The starting design was an antibody Fv that sat against a largely helical surface of ribonuclease VapC from Actinomycetes. Every structure and binding effect described here was computed, not measured.

Target sequence: MIYLDTAALVKLIRHEAESAALVDWLDERQGTVLVTSTLAEVEVSRALLRSDPGLLTDVPAVMARVAKYEIDDVVRRTAAAYPSPDLRSLDAIHLATAHAVFGRQLTSFVTYDKRLLAVAEALGLPTDSPGAAGPATP

Starting design, numbered sequentially along each chain: VH: QVQLVQSGAEVKKPGASVKVSCKASGYTFTNAYMHWVRQAPGQGLEWMGYILPKDDRTKYNEKFKGKATMTSDTSASTAYMELSSLRSDDTAVYYCARPGDDTGFAWAYWGQGTTVTVSS VL: DIVMTQSPSTLSASVGDRVTITCKASQSIWGNVAWYQQKPGKAPKLLISDASKLQSGVPSRFSGSGSGTEFTLTISSLQPDDFATYFCQQNGWSTFTFGQGTKLEIK

Modelled complex:
Amino acid sequence: MIYLDTAALVKLIRHEAESAALVDWLDERQGTVLVTSTLAEVEVSRALLRSDPGLLTDVPAVMARVAKYEIDDVVRRTAAAYPSPDLRSLDAIHLATAHAVFGRQLTSFVTYDKRLLAVAEALGLPTDSPGAAGPATP
Amino acid sequence: QVQLVQSGAEVKKPGASVKVSCKASGYTFTNAYMHWVRQAPGQGLEWMGYILPKDDRTKYNEKFKGKATMTSDTSASTAYMELSSLRSDDTAVYYCARPGDDTGFAWAYWGQGTTVTVSS
Amino acid sequence: DIVMTQSPSTLSASVGDRVTITCKASQSIWGNVAWYQQKPGKAPKLLISDASKLQSGVPSRFSGSGSGTEFTLTISSLQPDDFATYFCQQNGWSTFTFGQGTKLEIK
């Protein structure tokens, strides 16, 4: 499974520097299920409303290609328990959904936030940021 | 209500170029991908590439790189596809097509097609 | 790129027949398959998206199914209006591939 956080999903709708690389990377992996949190359904629409409200009509088609997991008790307990004080609540929910729910079934946790990448790598999650300039911070 | 209206048939000599237009109406032109498709006589459909008019981003099928150039004019709500260095095997019907709003990137809207004939 | 191999290339059938057209992907794909109908001199018409989602205005005798590498279009009771060429299409994030087409002819 490939987990896409909100920033990755927005790049599939709004053209950004990494968008071309991300879509090519996904096209090479069409046999793999794409997953995210139901939180992303809110965050994607909120982000586009602020920047490019005309793109809101494209959200359903993109989100239909991605399976969404509910923020259940396991996700909430896991997200609350991460020890890093700099990990924000919404990022913790994405991380917990990828880590606690999918775990070893995950072939990649896709994000472009360097702090979130570092936490994911410390947990042993596979990570990718297609089209990003540098490697993940050790 | 979405309509894609293409330019008329063209007859060209080998080595010339041709520019096919696709005028869009009934939606916000800048917010939808426009695809181009080739169909040679008696043959199947071939995806050539797309353009997003918002920022002119394009992707070409490798087969058509260097042959086809896709552009758009936002003020005219019109997409263009130009073929260079025409050969007789470029003779085909060329379509523009647009994804539907909830069709999983499948193309619900098609232009009527433009016949391009390349003959000496 | 994903290759879509469509079969048969030509199909002869009578009104009322049940017909099935198959499309095979060169690798496993995530149900992102469309089916189009094309009549002579006309643009293709979208019938099915996402392997099985019937488009508005398309008769219910058309259905789509499949997953992974094998996808089918079925016409449960062939009508005179259904004689046409049918194409499958894989809809990637940035690449799109058609099958070779199936010409459905009246017997």
């Amino acid at each position: 499974m490939i987990y896409l956080d909100t920033a990755a999903l927005v790049k599939l709708i709004r053209h950004e520097a990494e968008s071309a690389a991300l879509v090519d990377w996904l096209d090479e992996r069409q046999g793999t299920v794409l997953v995210t949190s139901t939180l992303a359904e809110v965050e994607v629409s909120r982000a586009l409303l602020r920047s490019d409200p005309g793109l809101l009509t494209d959200v359903p088609a993109v989100m239909a290609r991605v399976a969404k997991y509910e923020i259940d008790d396991v996700v909430r307990r896991t997200a609350a328990a991460y020890p890093s004080p700099d990990l924000r609540s919404l990022d913790a929910i994405h991380l917990a959904t990828a880590h606690a729910v999918f775990g070893r079934q995950l072939t990649s946790f896709v994000t472009y936030d360097k702090r979130l990448l570092a936490v994911a790598e410390a947990l042993g999650l596979p990570t990718d940021s297609p089209g990003a300039a540098g490697p993940a911070t050790p | 209500q979405v309509q894609l209206v293409q330019s008329g048939a063209e007859v060209k000599k080998p080595g010339a170029s041709v520019k096919v237009s696709c005028k869009a109406s009934g939606y916000t032109f800048t917010n939808a991908y426009m695809h181009w498709v080739r169909q040679a006589p008696g043959q199947g459909l071939e995806w050539m590439g797309y353009i997003l008019p918002k920022d002119d981003r394009t992707k070409y099928n490798e087969k058509f790189k260097g042959k086809a150039t896709m552009t758009s004019d936002t003020s005219a709500s019109t997409a263009y596809m130009e073929l260079s260095s025409l050969r007789s095997d470029d003779t085909a019907v060329y379509y523009c097509a647009r994804p539907g709003d909830d069709t999983g990137f499948a193309w619900a809207y098609w232009g009527q097609g433009t016949t391009v004939t390349v003959s000496s | 790129d994903i290759v879509m191999t469509q079969s048969p290339s030509t199909l002869s059938a009578s009104v009322g027949d049940r017909v099935t057209i198959t499309c095979k992907a060169s690798q496993s794909i995530w149900g992102n398959v469309a089916w189009y109908q094309q009549k002579p001199g006309k643009a293709p018409k979208l019938l099915i998206s996402d392997a099985s989602k019937l488009q508005s205005g398309v008769p219910s005798r058309f259905s789509g199914s499949g997953s992974g590498t094998e996808f089918t279009l079925t016409i449960s009771s062939l009508q005179p209006d259904d004689f046409a060429t049918y194409f499958c299409q894989q809809n990637g994030w940035s690449t799109f591939t058609f099958g070779q087409g199936t010409k459905l002819e009246i017997k």

Light-chain CDR-L3 formed the centre of the interface. Its Trp93 lay in a mostly hydrophobic patch, while the surrounding loop hydrogen-bonded to target Asp24, Asp27 and Arg65. Beside it, CDR-L1 gathered around target Gln30 and Gly31, with light-chain Trp30 making a backbone hydrogen bond to Gln30 and resting on target Leu34.

Heavy-chain Phe105 covered target Ala61, Val62 and Arg65. In CDR-H2, heavy-chain Lys54 and Lys59 formed salt bridges with target Asp52 and Asp24, respectively, and heavy-chain Arg57 met target His15. Each variant was compared with the reference, the best design up to that point.

## Variant 1: light-chain W93V

W93V, in CDR-L3, was predicted to weaken binding. The tryptophan had touched target Leu12, Val23, Leu26, Leu34, Val62 and Arg65, and its backbone had hydrogen-bonded to Asp27. With valine, no reliable pose emerged. Valine is also hydrophobic, but was probably too small to span this patch.

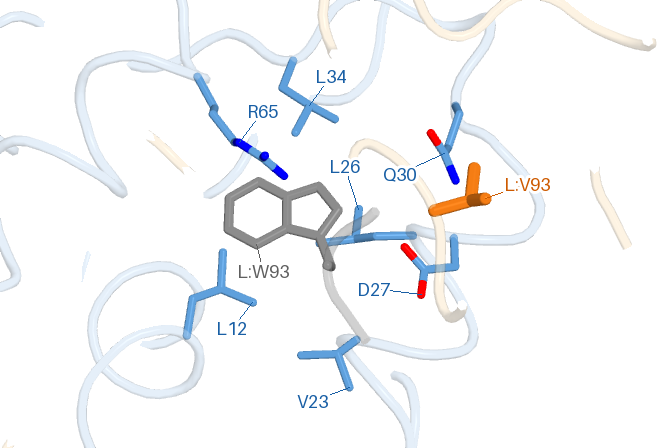
Light-chain W93V laid onto the reference pose, with the old side chain gray, the new one orange and target residues, including Val23, Leu26 and Arg65, blue. Throughout, dashed lines are the polar contacts of just the one model drawn; the text counts only contacts that most of the models share.

## Variant 2: light-chain G92R

The neighbouring change, G92R, was predicted to be harmful. The glycine backbone had hydrogen-bonded to target Arg65, and the variant could not be placed with confidence. A side chain here may have crowded the loop, with arginine also bringing positive charge close to Arg65.

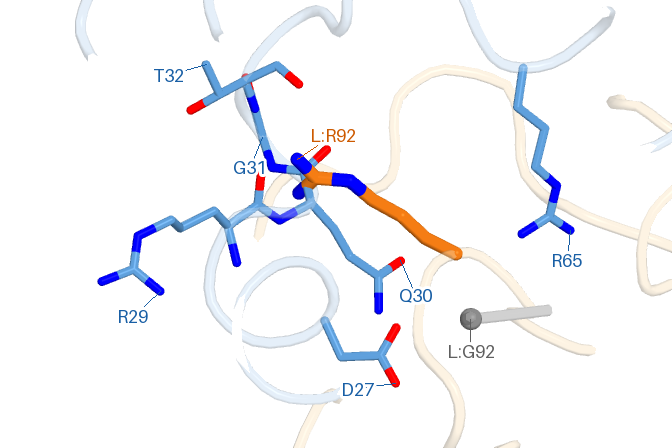
Light-chain G92R laid onto the reference pose, near target Asp27, Gln30 and Arg65.

## Variant 3: light-chain N32A

In CDR-L1, N32A was predicted to weaken binding. Asparagine had made a hydrogen bond to target Gln30, which alanine's methyl group cannot do. Losing that polar partner was a plausible cause, although the variant's pose was uncertain.

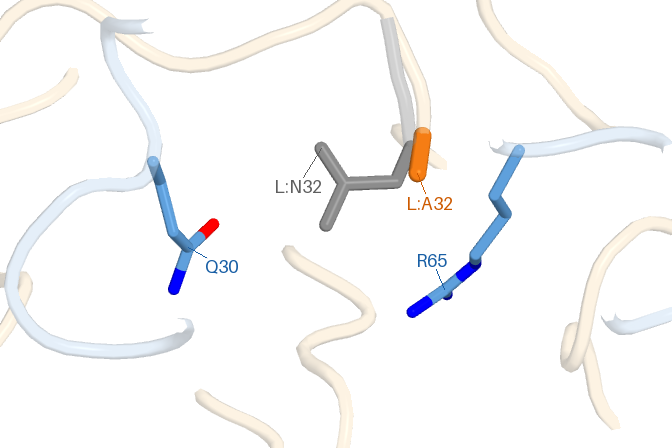
Light-chain N32A with target Gln30 and Arg65.

## Variant 4: light-chain S94D

Weaker binding was predicted for S94D, in CDR-L3. Serine had rested against target Val23 and hydrogen-bonded to Asp24 and Asp27. The variant had no dependable pose. Aspartate replaced a small hydrogen-bond donor with a negative charge, probably a poor match for those acidic neighbours.

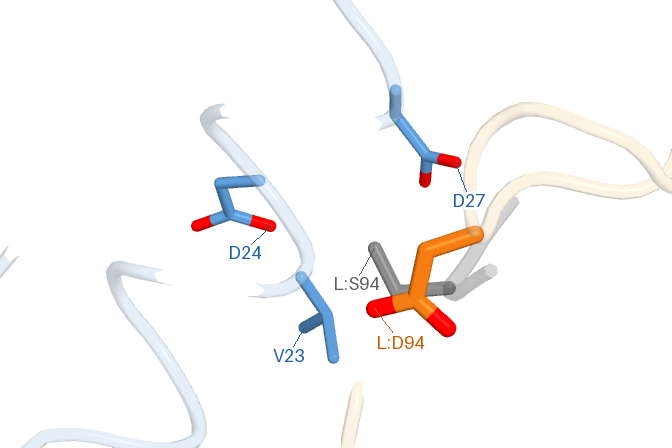
Light-chain S94D overlaid on the reference pose, with target Val23, Asp24 and Asp27.

## Variant 5: light-chain S94Y

At the same position, S94Y was predicted to be harmful. Tyrosine retains a hydroxyl, but carries it beyond a bulky ring, probably too far out to reproduce serine's bonds to target Asp24 and Asp27. Its own contacts could not be established.

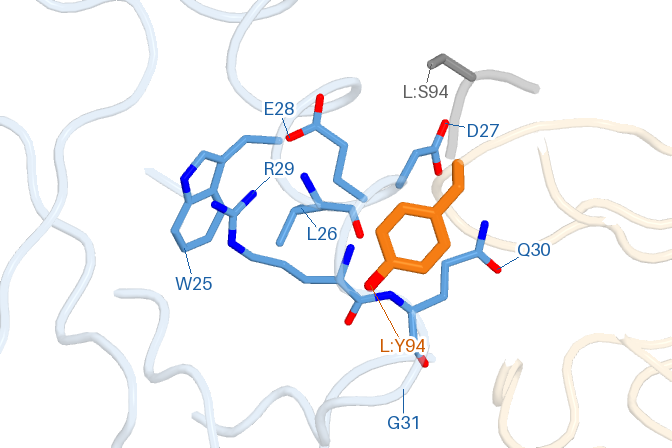
Light-chain S94Y overlaid on the reference pose, beside target Trp25 through Gly31.

## Variant 6: light-chain S28N

The CDR-L1 change S28N was predicted to weaken binding. Serine had been joined to target Gly31 by a hydrogen bond between their backbones, and the variant gave no trustworthy pose. Asparagine could in principle make the same bond, so the contacts did not explain the loss.

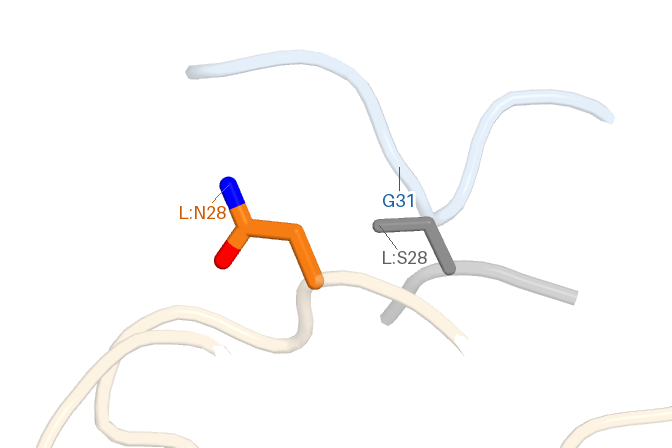
Light-chain S28N beside target Gly31.

## Variant 7: light-chain S94K

S94K was predicted to be harmful. Lysine might seem a natural partner for target Asp24 and Asp27, yet no convincing pose replaced the one in which serine bonded to them. With acidic, aromatic and basic replacements all disfavored, serine's compact fit appeared to matter more than charge.

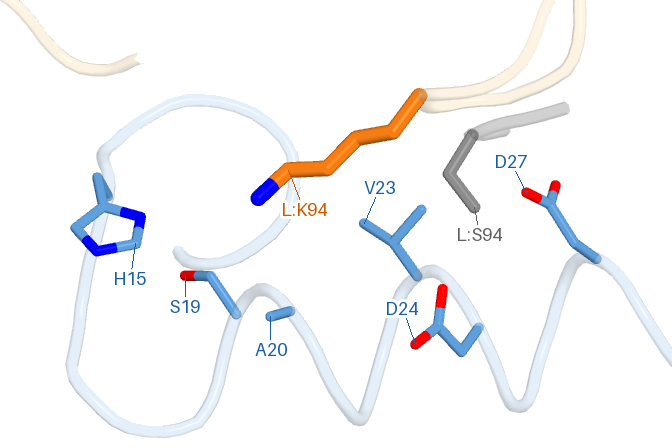
Light-chain S94K with target residues including Val23, Asp24 and Asp27.

## Variant 8: light-chain G92N

Binding was predicted to weaken with G92N. The pose became too uncertain to tell whether the backbone bond to target Arg65 survived. Because asparagine is neutral, charge repulsion alone seemed unlikely to explain this position's sensitivity.

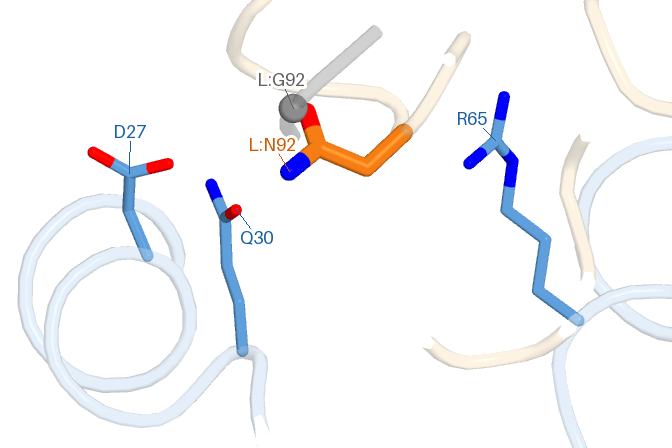
Light-chain G92N with target Asp27, Gln30 and Arg65.

## Variant 9: light-chain G92S

G92S was likewise predicted to be harmful. Even this small side chain left the Fv without a reliable placement. Glycine takes up minimal room and permits unusual backbone angles, and either property may have helped the loop reach target Arg65. The starting design remained the reference.

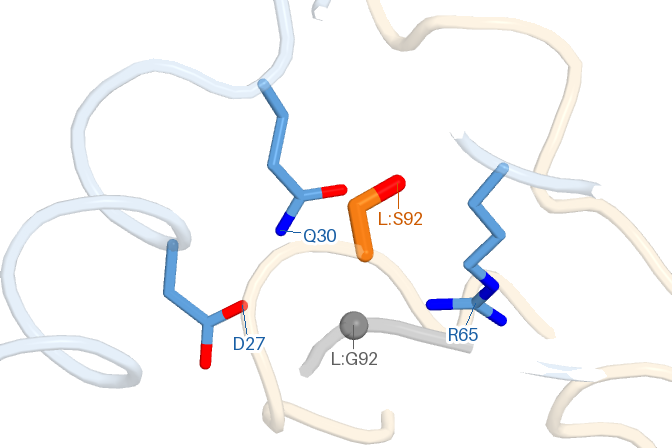
Light-chain G92S laid onto the reference pose, with target Asp27, Gln30 and Arg65.

## Variant 10: heavy-chain R57F

R57F, in CDR-H2, was predicted to strengthen binding. Arginine had both leaned on and hydrogen-bonded to target His15. Phenylalanine gave up the hydrogen bond, stayed against His15 and also reached Ala20. A rigid, nonpolar ring apparently suited the histidine ring and alanine methyl better than a flexible, charged chain did. R57F was carried forward in the new reference.

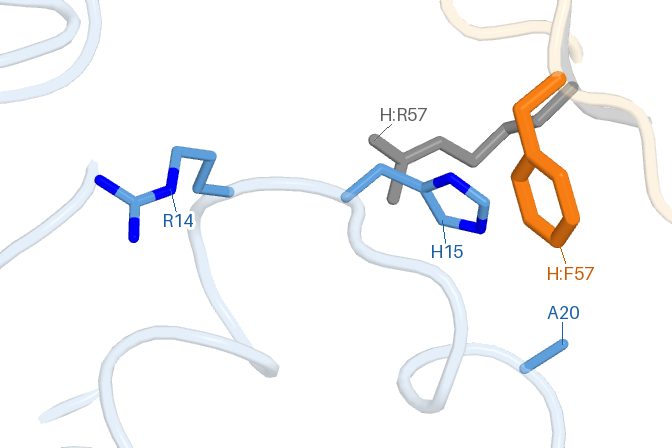
Heavy-chain R57F with target Arg14, His15 and Ala20.

## Variant 11: light-chain W93E

W93E was predicted to weaken binding severely. It removed the broad ring that had covered the target's leucines and valines, and no credible pose remained. Burying a carboxylate among such residues is costly, which probably compounded the loss of surface coverage.

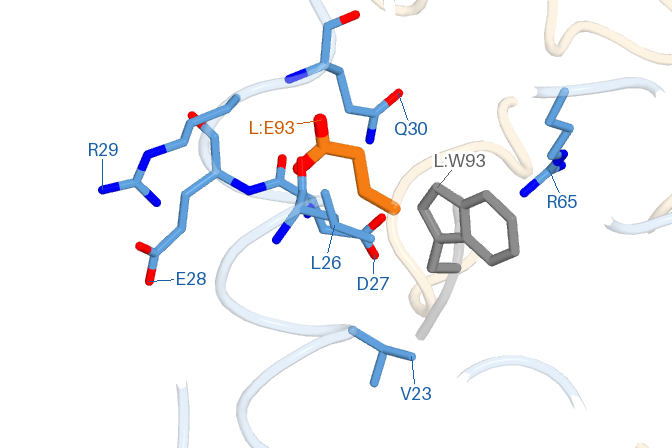
Light-chain W93E overlaid on the reference pose, near target Val23, Leu26, Asp27 and Arg65.

## Variant 12: light-chain Q27K

In CDR-L1, Q27K was predicted to be harmless, leaving binding about the same. Glutamine had only grazed target Asp27 and Glu28, and lysine made no lasting contact. Nearby opposite charges seemed to offer little without a stable pairing. The change was not kept.

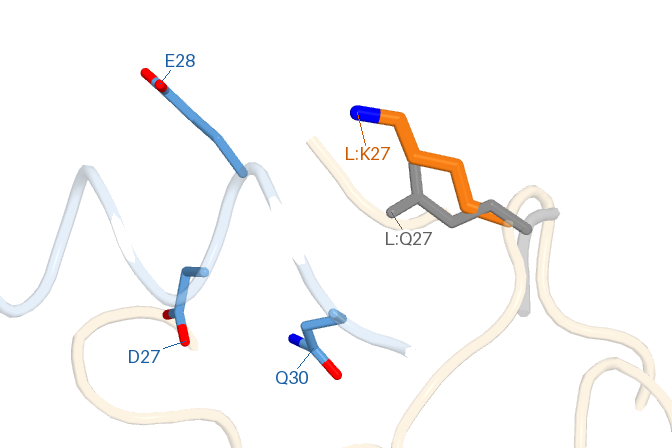
Light-chain Q27K with target Asp27, Glu28 and Gln30.

## Variant 13: light-chain N91W

The CDR-L3 change N91W was predicted to be very harmful. Asparagine had hydrogen-bonded to target Arg65 through its backbone, and the variant's placement was unresolved. The much larger tryptophan may have distorted the loop, since even a backbone contact depends on the side chain fitting its surroundings.

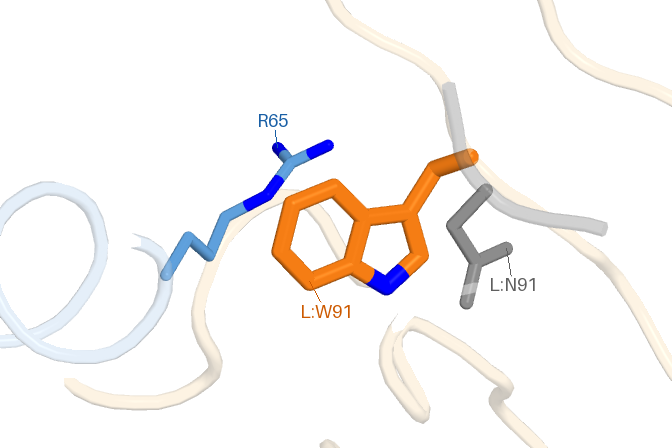
Light-chain N91W beside target Arg65.

## Variant 14: heavy-chain D55Y

Predicted binding was essentially unchanged by D55Y, in CDR-H2. Aspartate had made only glancing contact with target His15, whereas tyrosine settled against it. The added contact brought no clear benefit, for reasons the structure did not reveal, and the reference kept aspartate.

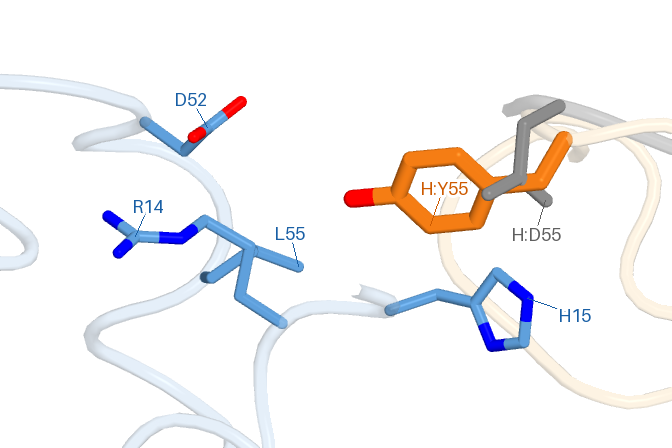
Heavy-chain D55Y with target Arg14, His15, Asp52 and Leu55.

## Variant 15: heavy-chain L52I

L52I, also in CDR-H2, was predicted to be helpful. Leucine had scarcely reached target His15, while isoleucine fitted against it. The residues are equal in size, but isoleucine branches nearer the backbone, which probably placed its nonpolar surface better. L52I joined R57F in the reference.

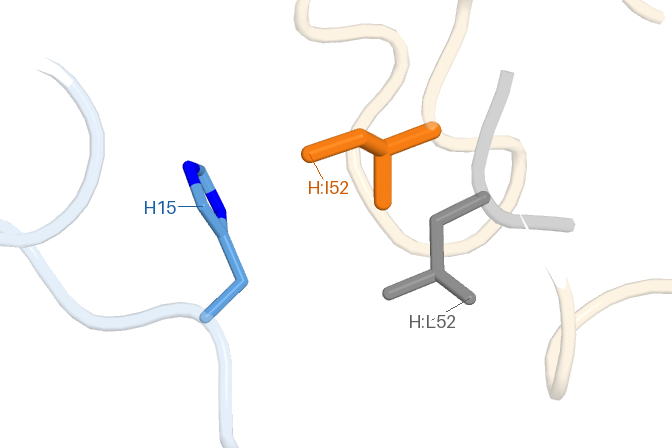
Heavy-chain L52I beside target His15.

## Variant 16: light-chain S94P

S94P was predicted to weaken binding greatly. Serine had engaged target Asp24 and Asp27 through its side chain, and Asp27 through its backbone as well. Proline has neither a hydroxyl nor a backbone NH, and its ring restricts loop shape. It probably disrupted this network, though there was no reliable pose to show how.

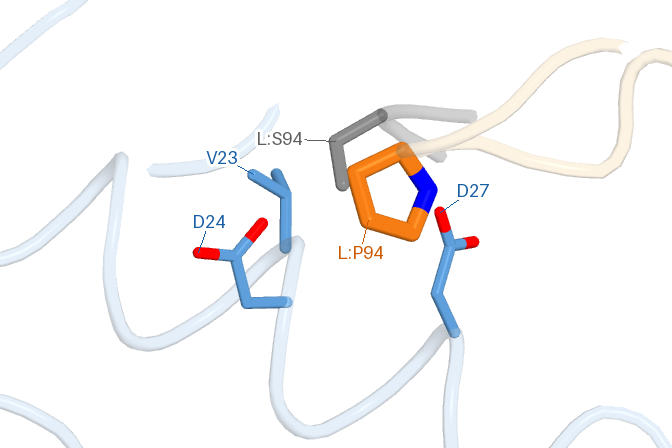
Light-chain S94P laid onto the reference pose, with target Val23, Asp24 and Asp27.

## Variant 17: light-chain W30N

W30N, in CDR-L1, was predicted to strengthen binding greatly. Although more closely engaged in the starting design, the tryptophan only brushed target Gln30, Thr32 and Val33 in the reference. Asparagine made similarly faint contact with Gln30 and Gly31.

Elsewhere, heavy-chain Asn31 came to rest on target Gly54 and light-chain Thr95 against target Asp27, while light-chain Ser94 lost its side-chain bond to Asp27. Removing a bulky, little-used ring may have let the Fv settle better, but the local contacts did not explain so large a gain. The change was kept.

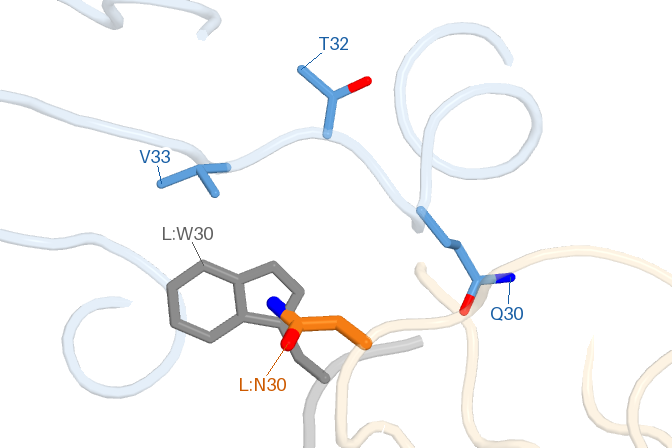
Light-chain W30N with target Gln30, Thr32 and Val33.

## What the predictions favored

The best design combined heavy-chain L52I/R57F with light-chain W30N. It had a confidently modelled interface and was predicted to bind far better than the starting design.

Final design: VH: QVQLVQSGAEVKKPGASVKVSCKASGYTFTNAYMHWVRQAPGQGLEWMGYIIPKDDFTKYNEKFKGKATMTSDTSASTAYMELSSLRSDDTAVYYCARPGDDTGFAWAYWGQGTTVTVSS VL: DIVMTQSPSTLSASVGDRVTITCKASQSINGNVAWYQQKPGKAPKLLISDASKLQSGVPSRFSGSGSGTEFTLTISSLQPDDFATYFCQQNGWSTFTFGQGTKLEIK

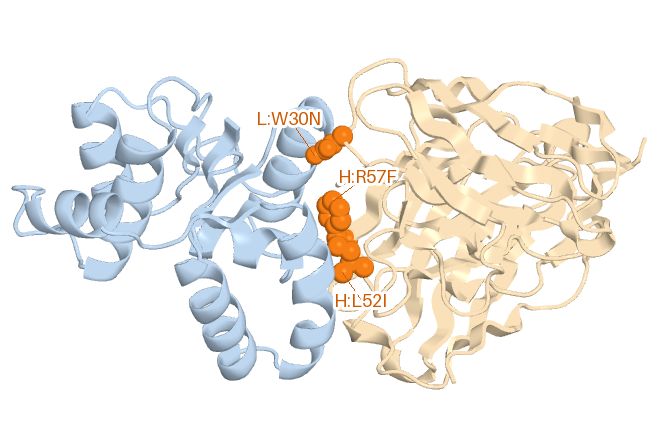
The whole final complex, with the target pale blue, the binder pale orange and the side chains of heavy-chain L52I/R57F and light-chain W30N as orange spheres.

The predictions favored an intact CDR-L3 at the centre. That meant a large aromatic ring at light-chain 93 for the hydrophobic patch, a small hydroxyl-bearing serine at 94 beside target Asp24 and Asp27, and Asn91 and Gly92 presenting their backbones to target Arg65. In CDR-L1, they favored keeping light-chain Ser28 and the polar Asn32, with asparagine rather than tryptophan at 30.

Around target His15, they favored well-shaped nonpolar side chains: isoleucine at heavy-chain 52 and phenylalanine at 57. Heavy-chain Phe105 and the salt bridges of Lys54 and Lys59 persisted in the interface, although no variant tested their importance.

The changes to avoid, by these predictions, were a small or charged residue at light-chain 93, a side chain at 92, great bulk at 91, loss of the polar group at 32, and charge, bulk or proline at 94.